A nanobody against cyanobacterial PII

A protein surface that mixes hydrocarbon with charge poses a double problem: a partner must cover the oily side chains without stranding the charged ones away from water. The site considered here, on the nitrogen regulatory protein PII from Cyanophyceae, set leucines, isoleucines and a tyrosine among lysines and a glutamate. All structures and binding effects described were predicted by computation, and none was measured.

The target sequence was: MLQPVKKVEIIVSYLEVPAVLKILKKNSIRGYTVINNVSGSGEHGYSGDDLITNSYIMIICTDLEMAEKLSNAMQPLLKKLGGIFIITDAQWIAH

The starting nanobody was: QVQLQESGGGLEQPGGSLRLSCATSGVSNNIARIGWYRQAPGKQRELVATFLGLFYKDYADFVEGRFTISRDNAKNTVYLQMNGLRPEDTAVYYCHAEVLRARTGETDNYWGQGTQVTVSS

A model of the two together, with the target as the first chain:
Amino acid sequence: MLQPVKKVEIIVSYLEVPAVLKILKKNSIRGYTVINNVSGSGEHGYSGDDLITNSYIMIICTDLEMAEKLSNAMQPLLKKLGGIFIITDAQWIAH
Amino acid sequence: QVQLQESGGGLEQPGGSLRLSCATSGVSNNIARIGWYRQAPGKQRELVATFLGLFYKDYADFVEGRFTISRDNAKNTVYLQMNGLRPEDTAVYYCHAEVLRARTGETDNYWGQGTQVTVSS
């Protein structure tokens, strides 16, 4: 059975992953996926081709309220760092 | 070579204040964590406050808003402002850094020699 969810995607420098994971824990978010060694480019000069690479973090939120709570918690950090925080509508296999 | 040097410890009265400093050398823009631990006689070393990455500040629950971590990157120095001191804050305070060695997440841990903080009633 497919169930609607919100997919949250975060890209930050590898050094900032511990801060993100702490924010997830403080907001009772247990499930996430981290992919390290990610490269890219953006308007803020964001790149993964330096000695310090970027990381991609994906979180599935059961509803918009959860995704918005995480967005609010992340916003102060993202304002200082730059980086990406995206919320997308998705469906997942409920089990 | 990474080196950490603490200063600013001393004797204070309950309710008083101290500011600890940790000067760092031999480090570039590859610090994953930097902050403060403490160890009282007969107890295990415990986290007080740390930076995670450049900006996020993480505090132990016992701090209860009394201490503030800050940093001056131009001076390569991390500070711990300690207000509302209590006798149970008596400990040796250590600067700690986790420094990234490789882009795949390996880090090395470095410790200062410690600075004594004593709070007597």

Residues are numbered sequentially along each chain, not by an antibody scheme. In the binder's CDR2 loop, L52 lay against target P18, A19 and K22, F55 against target K80 and L81, and Y56 against target A19, K22 and I23, while D58 formed a salt bridge with target K22. From CDR3, L100 covered target Y14 and L15. This nanobody was the first working design.

The first mutant combined I to R at position 31, D to F at 58, L to F at 100 and G to E at 105, and predicted binding was far weaker. No reliable complex emerged. Losing the salt bridge to target K22 may have contributed, but no single mutation could be blamed.

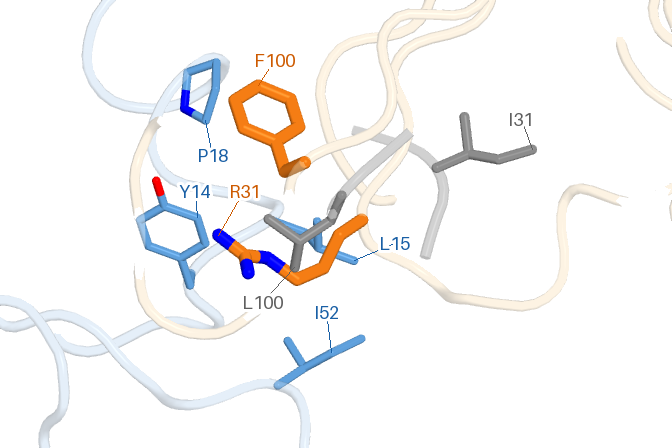
L to F at position 100 and I to R at 31 near target Y14, L15, P18 and I52, with old side chains gray, new ones orange and target residues blue. Only one of the repeated predictions is pictured each time, with dashes for its possible hydrogen bonds; the text goes by what most predictions agree on, which may be fewer bonds.

With L to R at position 54, predicted binding was stronger. The leucine had made a backbone hydrogen bond with target E16. Arginine kept that bond and added a salt bridge to the same glutamate, a pairing of opposite charges that probably explained the gain. This mutant became the working design.

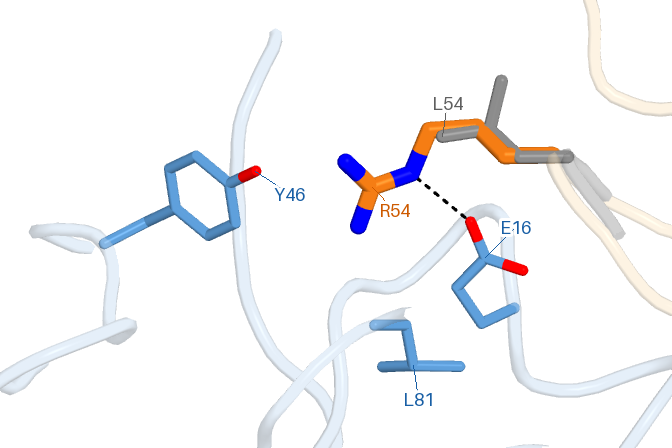
L to R at position 54, with target E16, Y46 and L81.

Changing L to F at position 100 left predicted binding about the same. The ring still covered target Y14 and L15 but exchanged L51 for P18, while binder R103 gained packing against target Y14 and a hydrogen bond to the backbone of target L51. The rearrangement brought no clear advantage, and leucine stayed.

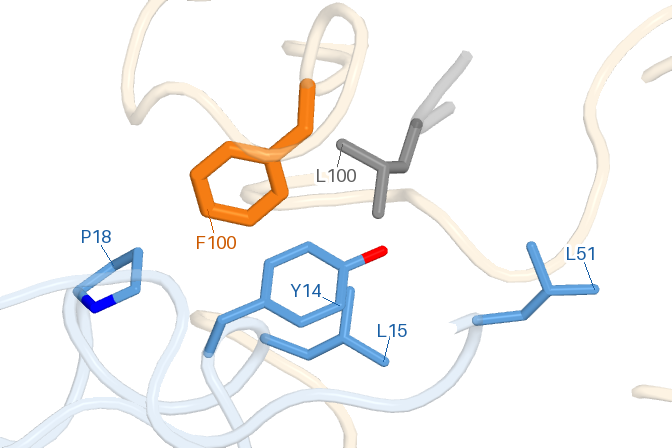
L to F at position 100, with target Y14, L15, P18 and L51.

Y to R at position 56 was expected to hurt greatly. Tyrosine had rested on target A19, K22 and I23 and hydrogen bonded to K26, whereas the mutant could not be placed with confidence. A positive charge beside those lysines was plausibly a poor substitute for an aromatic ring.

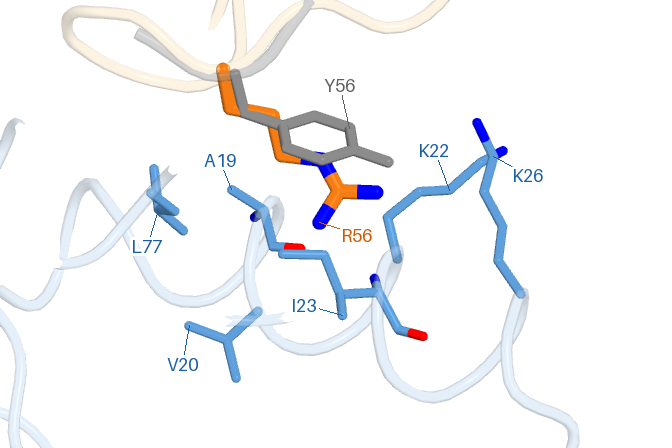
Y to R at position 56, with target A19, K22, I23 and K26.

Y to K at position 56 also made predicted binding much weaker, with no dependable structure. Like arginine, lysine removed the flat packing surface and may have been repelled by target K22 and K26.

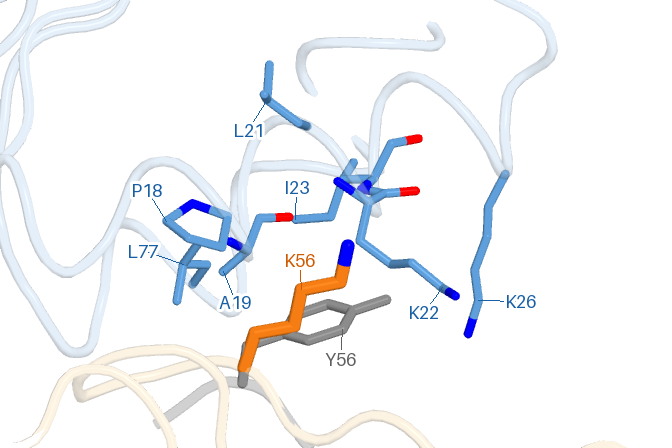
Y to K at position 56, with target A19, K22, I23 and K26.

After G to H at position 53, in CDR2, predicted binding was far weaker. Glycine had only grazed target L15 and E16, and the mutant's placement was uncertain. The loop may have needed glycine's small size or backbone freedom.

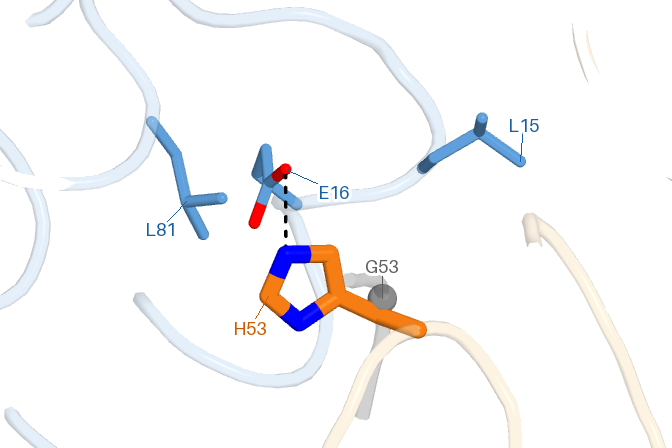
G to H at position 53, with target L15, E16 and L81.

N to V at position 30, in CDR1, was expected to hurt. Asparagine had leaned on target L51. Valine met target L15 and I52 instead, and binder L100 lost its hold on L15, suggesting that the new hydrophobic contact came at the cost of existing ones.

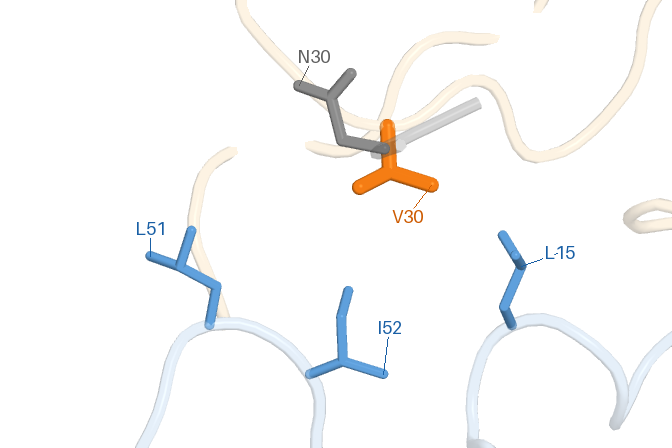
N to V at position 30, with target L15, L51 and I52.

A to L at position 32, also in CDR1, was expected to help. Alanine had scarcely reached target L15, but leucine packed against both L15 and P18, apparently covering nonpolar surface beyond the reach of a methyl group. The working design now carried L32 and R54.

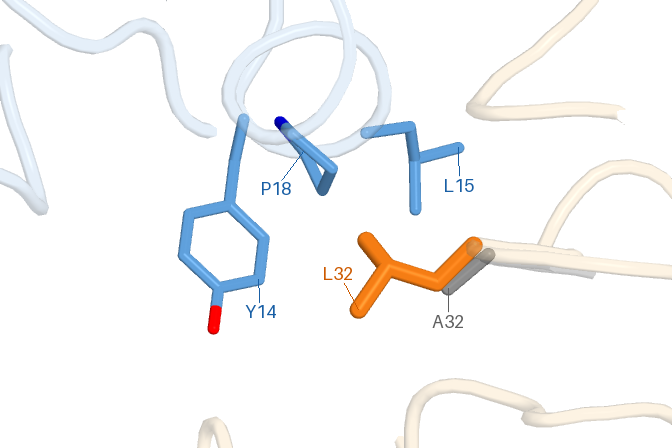
A to L at position 32, with target Y14, L15 and P18.

Predicted binding became much weaker with R to D at position 33, and no credible complex was found. Arginine had merely brushed target P18, so its contacts did not explain the cost of reversing the charge.

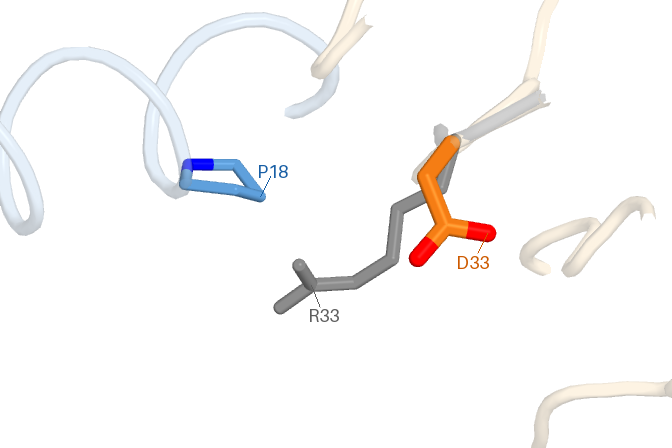
R to D at position 33, with target P18.

F to Y at position 55 made little difference to predicted binding. Both rings lay against target K80 and L81, and the added hydroxyl found no evident partner. Phenylalanine remained in the working design.

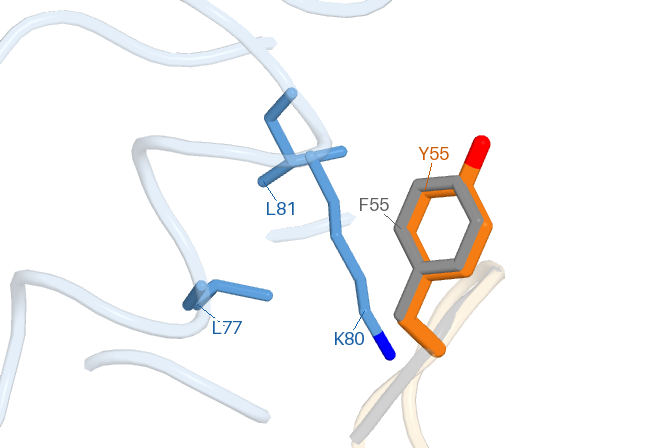
F to Y at position 55, with target L77, K80 and L81.

Together, R to I at position 33, R to L at 54, Y to F at 56 and L to V at 100 were expected to hurt badly. Binder I33 packed against target P18, and F56 preserved the tyrosine's packing. However, binder L54 gave up the salt bridge to target E16 while reaching L81, and the shorter V100 lost target L51. Those losses may have outweighed the added packing, though the effects could not be separated.

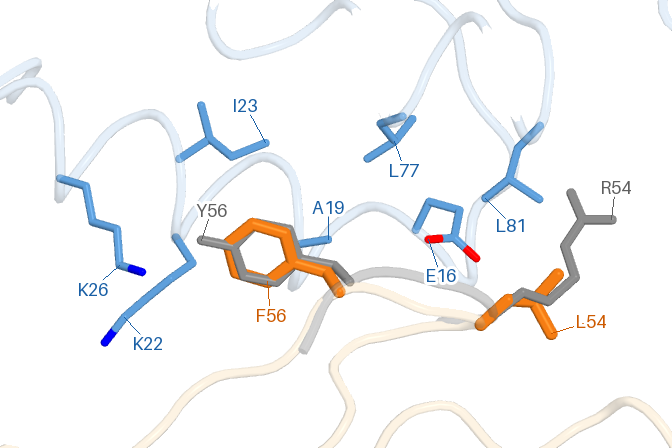
Y to F at position 56 and R to L at 54, with target E16, A19, K22, I23 and L81.

A mutant carrying L to M at position 32, G to N at 53, R to S at 103 and G to M at 105 had far weaker predicted binding and no settled placement. Of the replaced residues, only L32 had packed substantially, against target L15 and P18. The earlier histidine result also cast suspicion on the loss of binder G53.

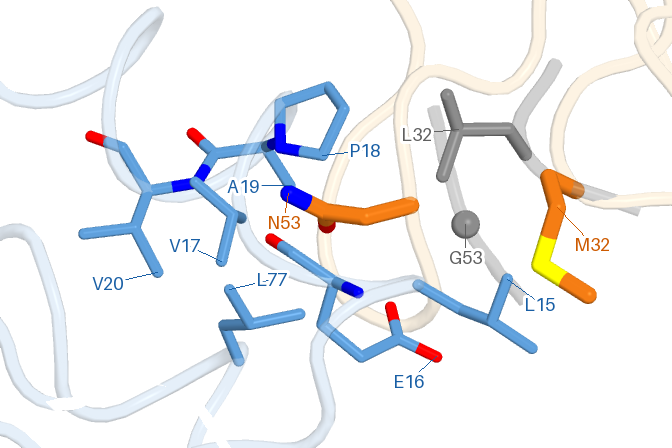
L to M at position 32 and G to N at 53, with target L15, E16 and P18.

Combining N to D at position 30, I to V at 31, F to T at 55 and Y to R at 56 was expected to hurt severely. No trustworthy structure resulted. The rings facing target K80 and L81 and the helix around target K22 were gone, and arginine at 56 had already been damaging alone.

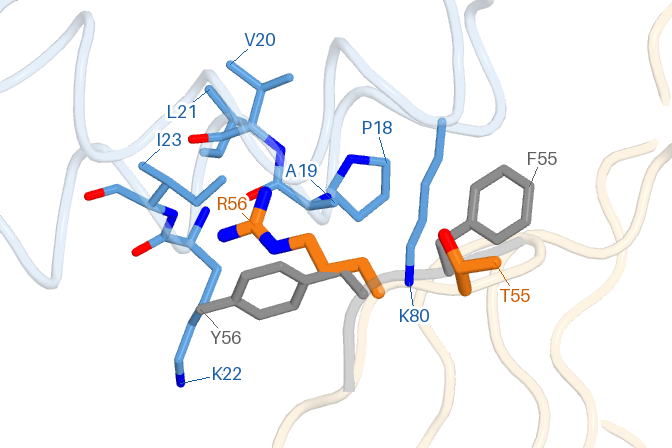
Y to R at position 56 and F to T at 55, with target A19, K22, I23 and K80.

With F to Y at position 55, L to F at 100, R to N at 101 and T to N at 107, predicted binding was stronger. Binder Y55 stayed against target K80 and L81, while the CDR3 contacts shifted. F100 now met target Y14 and I52, leaving L15 and L51, and binder A102 took up the packing on L51. Binder N101 made no lasting contact, but N107 hydrogen bonded to target Y14, where threonine had found no partner. Since the mutations at 55 and 100 had each been neutral in earlier designs, the gain may have come from the new bond or from the combination. All four entered the working design.

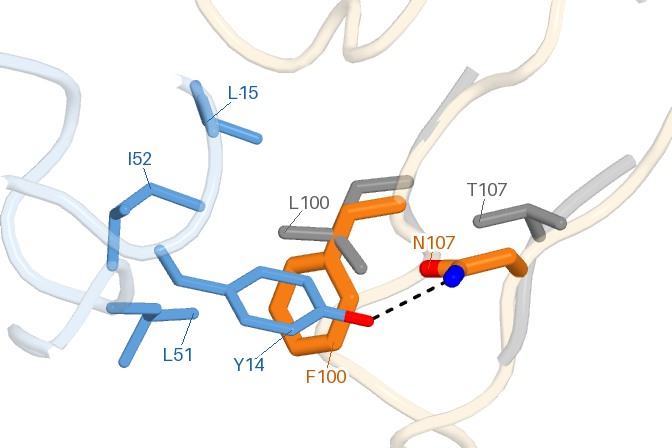
L to F at position 100 and T to N at 107, with target Y14, L15, L51 and I52.

N to S at position 30 was expected neither to help nor to hurt. Both small polar side chains only skimmed target L15, and asparagine was kept.

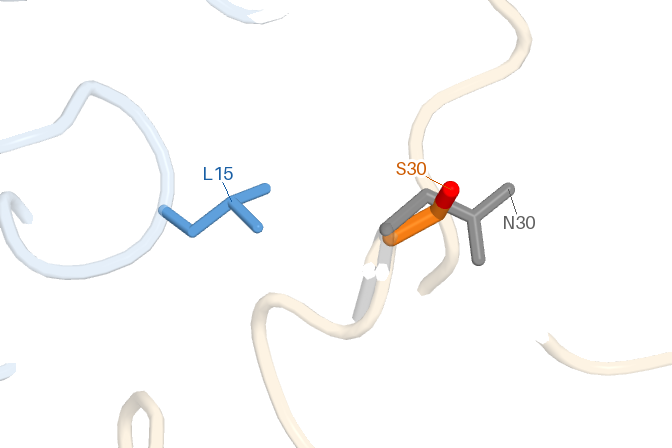
N to S at position 30, with target L15.

S to L at position 28, L to P at 52, Y to F at 55 and F to Y at 100 together made predicted binding far weaker. The complex could not be modelled reliably. Proline was a plausible cause, though untested alone, since it removed the leucine covering target P18, A19 and K22 and would constrain the CDR2 backbone.

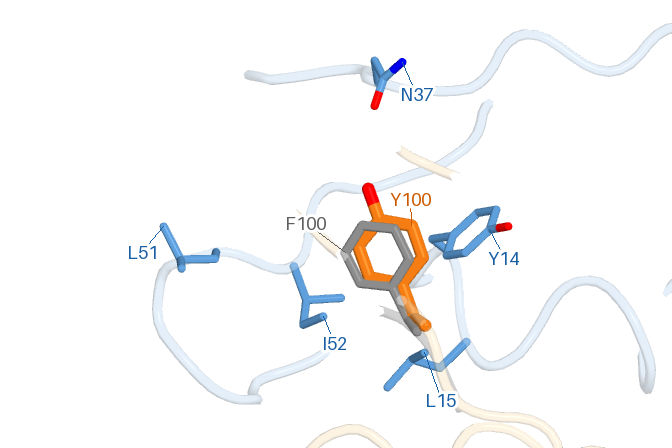
F to Y at position 100, with target Y14, L15, L51 and I52.

Y to Q at position 56 gave much weaker predicted binding and no convincing complex. Glutamine is uncharged, so repulsion could not account for every loss at this position. The likelier common cause was removal of the ring from target A19, K22 and I23.

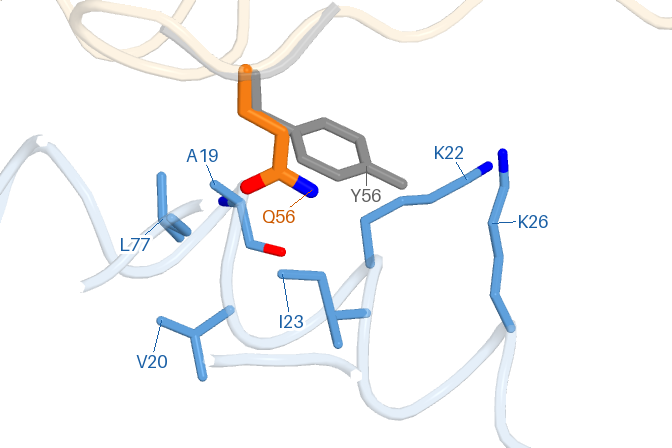
Y to Q at position 56, with target A19, K22, I23 and K26.

Y to G at position 55 was expected to hurt greatly, and the binder's placement became uncertain. Glycine left no side chain to cover target L81 and the hydrocarbon stem of K80, and may also have loosened the loop.

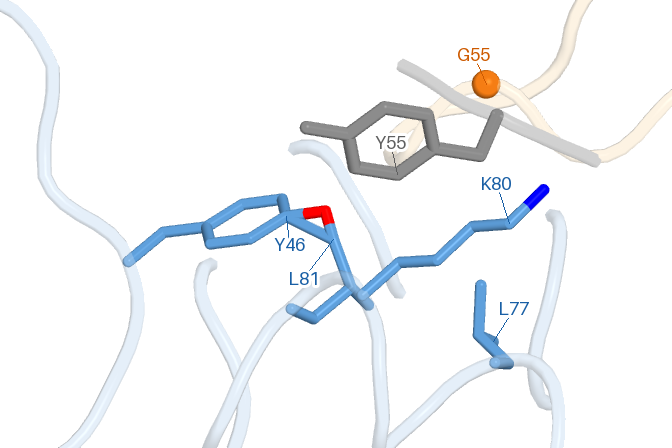
Y to G at position 55, with target L77, K80 and L81.

For Y to W at position 55, predicted binding was again far weaker, with no reliable structure. Phenylalanine and tyrosine had both fitted against target K80 and L81, so the larger double ring perhaps exceeded the available space.

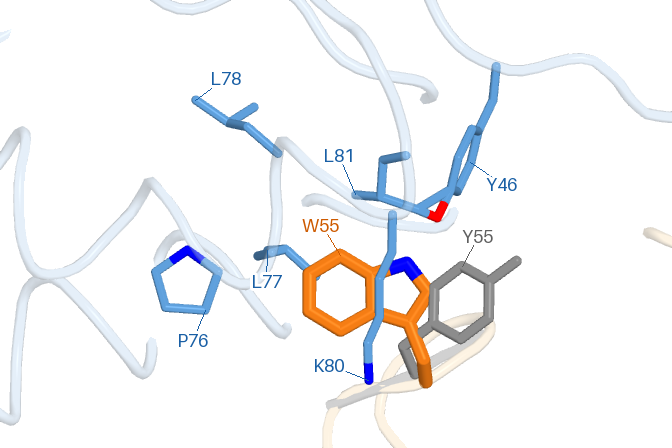
Y to W at position 55, with target L77, K80 and L81.

The best design overall carried L32, R54, Y55, F100, N101 and N107. Its interface was modelled with confidence, and its predicted binding was far stronger than that of the starting nanobody.

Its sequence was: QVQLQESGGGLEQPGGSLRLSCATSGVSNNILRIGWYRQAPGKQRELVATFLGRYYKDYADFVEGRFTISRDNAKNTVYLQMNGLRPEDTAVYYCHAEVFNARTGENDNYWGQGTQVTVSS

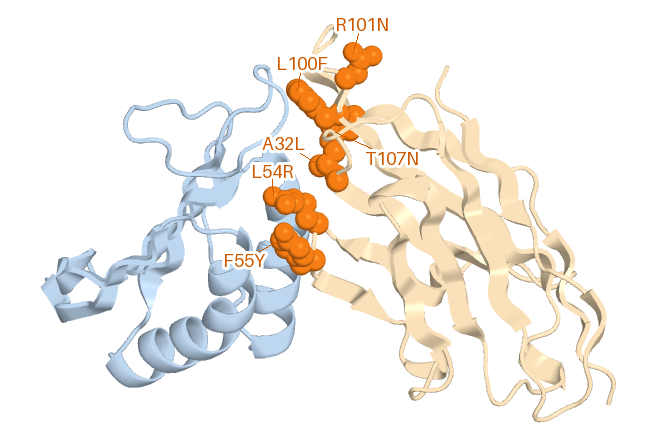
The final complex, with the target pale blue, the binder pale orange and the side chains that differ from the start as orange spheres.

The predictions favored a binder anchored on the target's helices through CDR2. This meant tyrosine at 56 over target A19, K22 and I23, and phenylalanine or tyrosine at 55 against target K80 and L81. Binder L52 and D58 supplied packing and a salt bridge at target K22, though neither was varied alone. Arginine was preferred to leucine at 54, beside target E16, although only its backbone hydrogen bond persisted in the final model. Around target Y14, L15, P18, L51 and I52, the predictions favored leucine at 32 and, as a group, nonpolar packing from binder F100 and A102 with a hydrogen bond from N107.

They disfavored charged or flexible polar replacements for the ring at 56, glycine or tryptophan at 55, and valine at 30. They also argued against histidine in place of binder G53 and aspartate in place of R33, both costly changes at positions that hardly touched the target.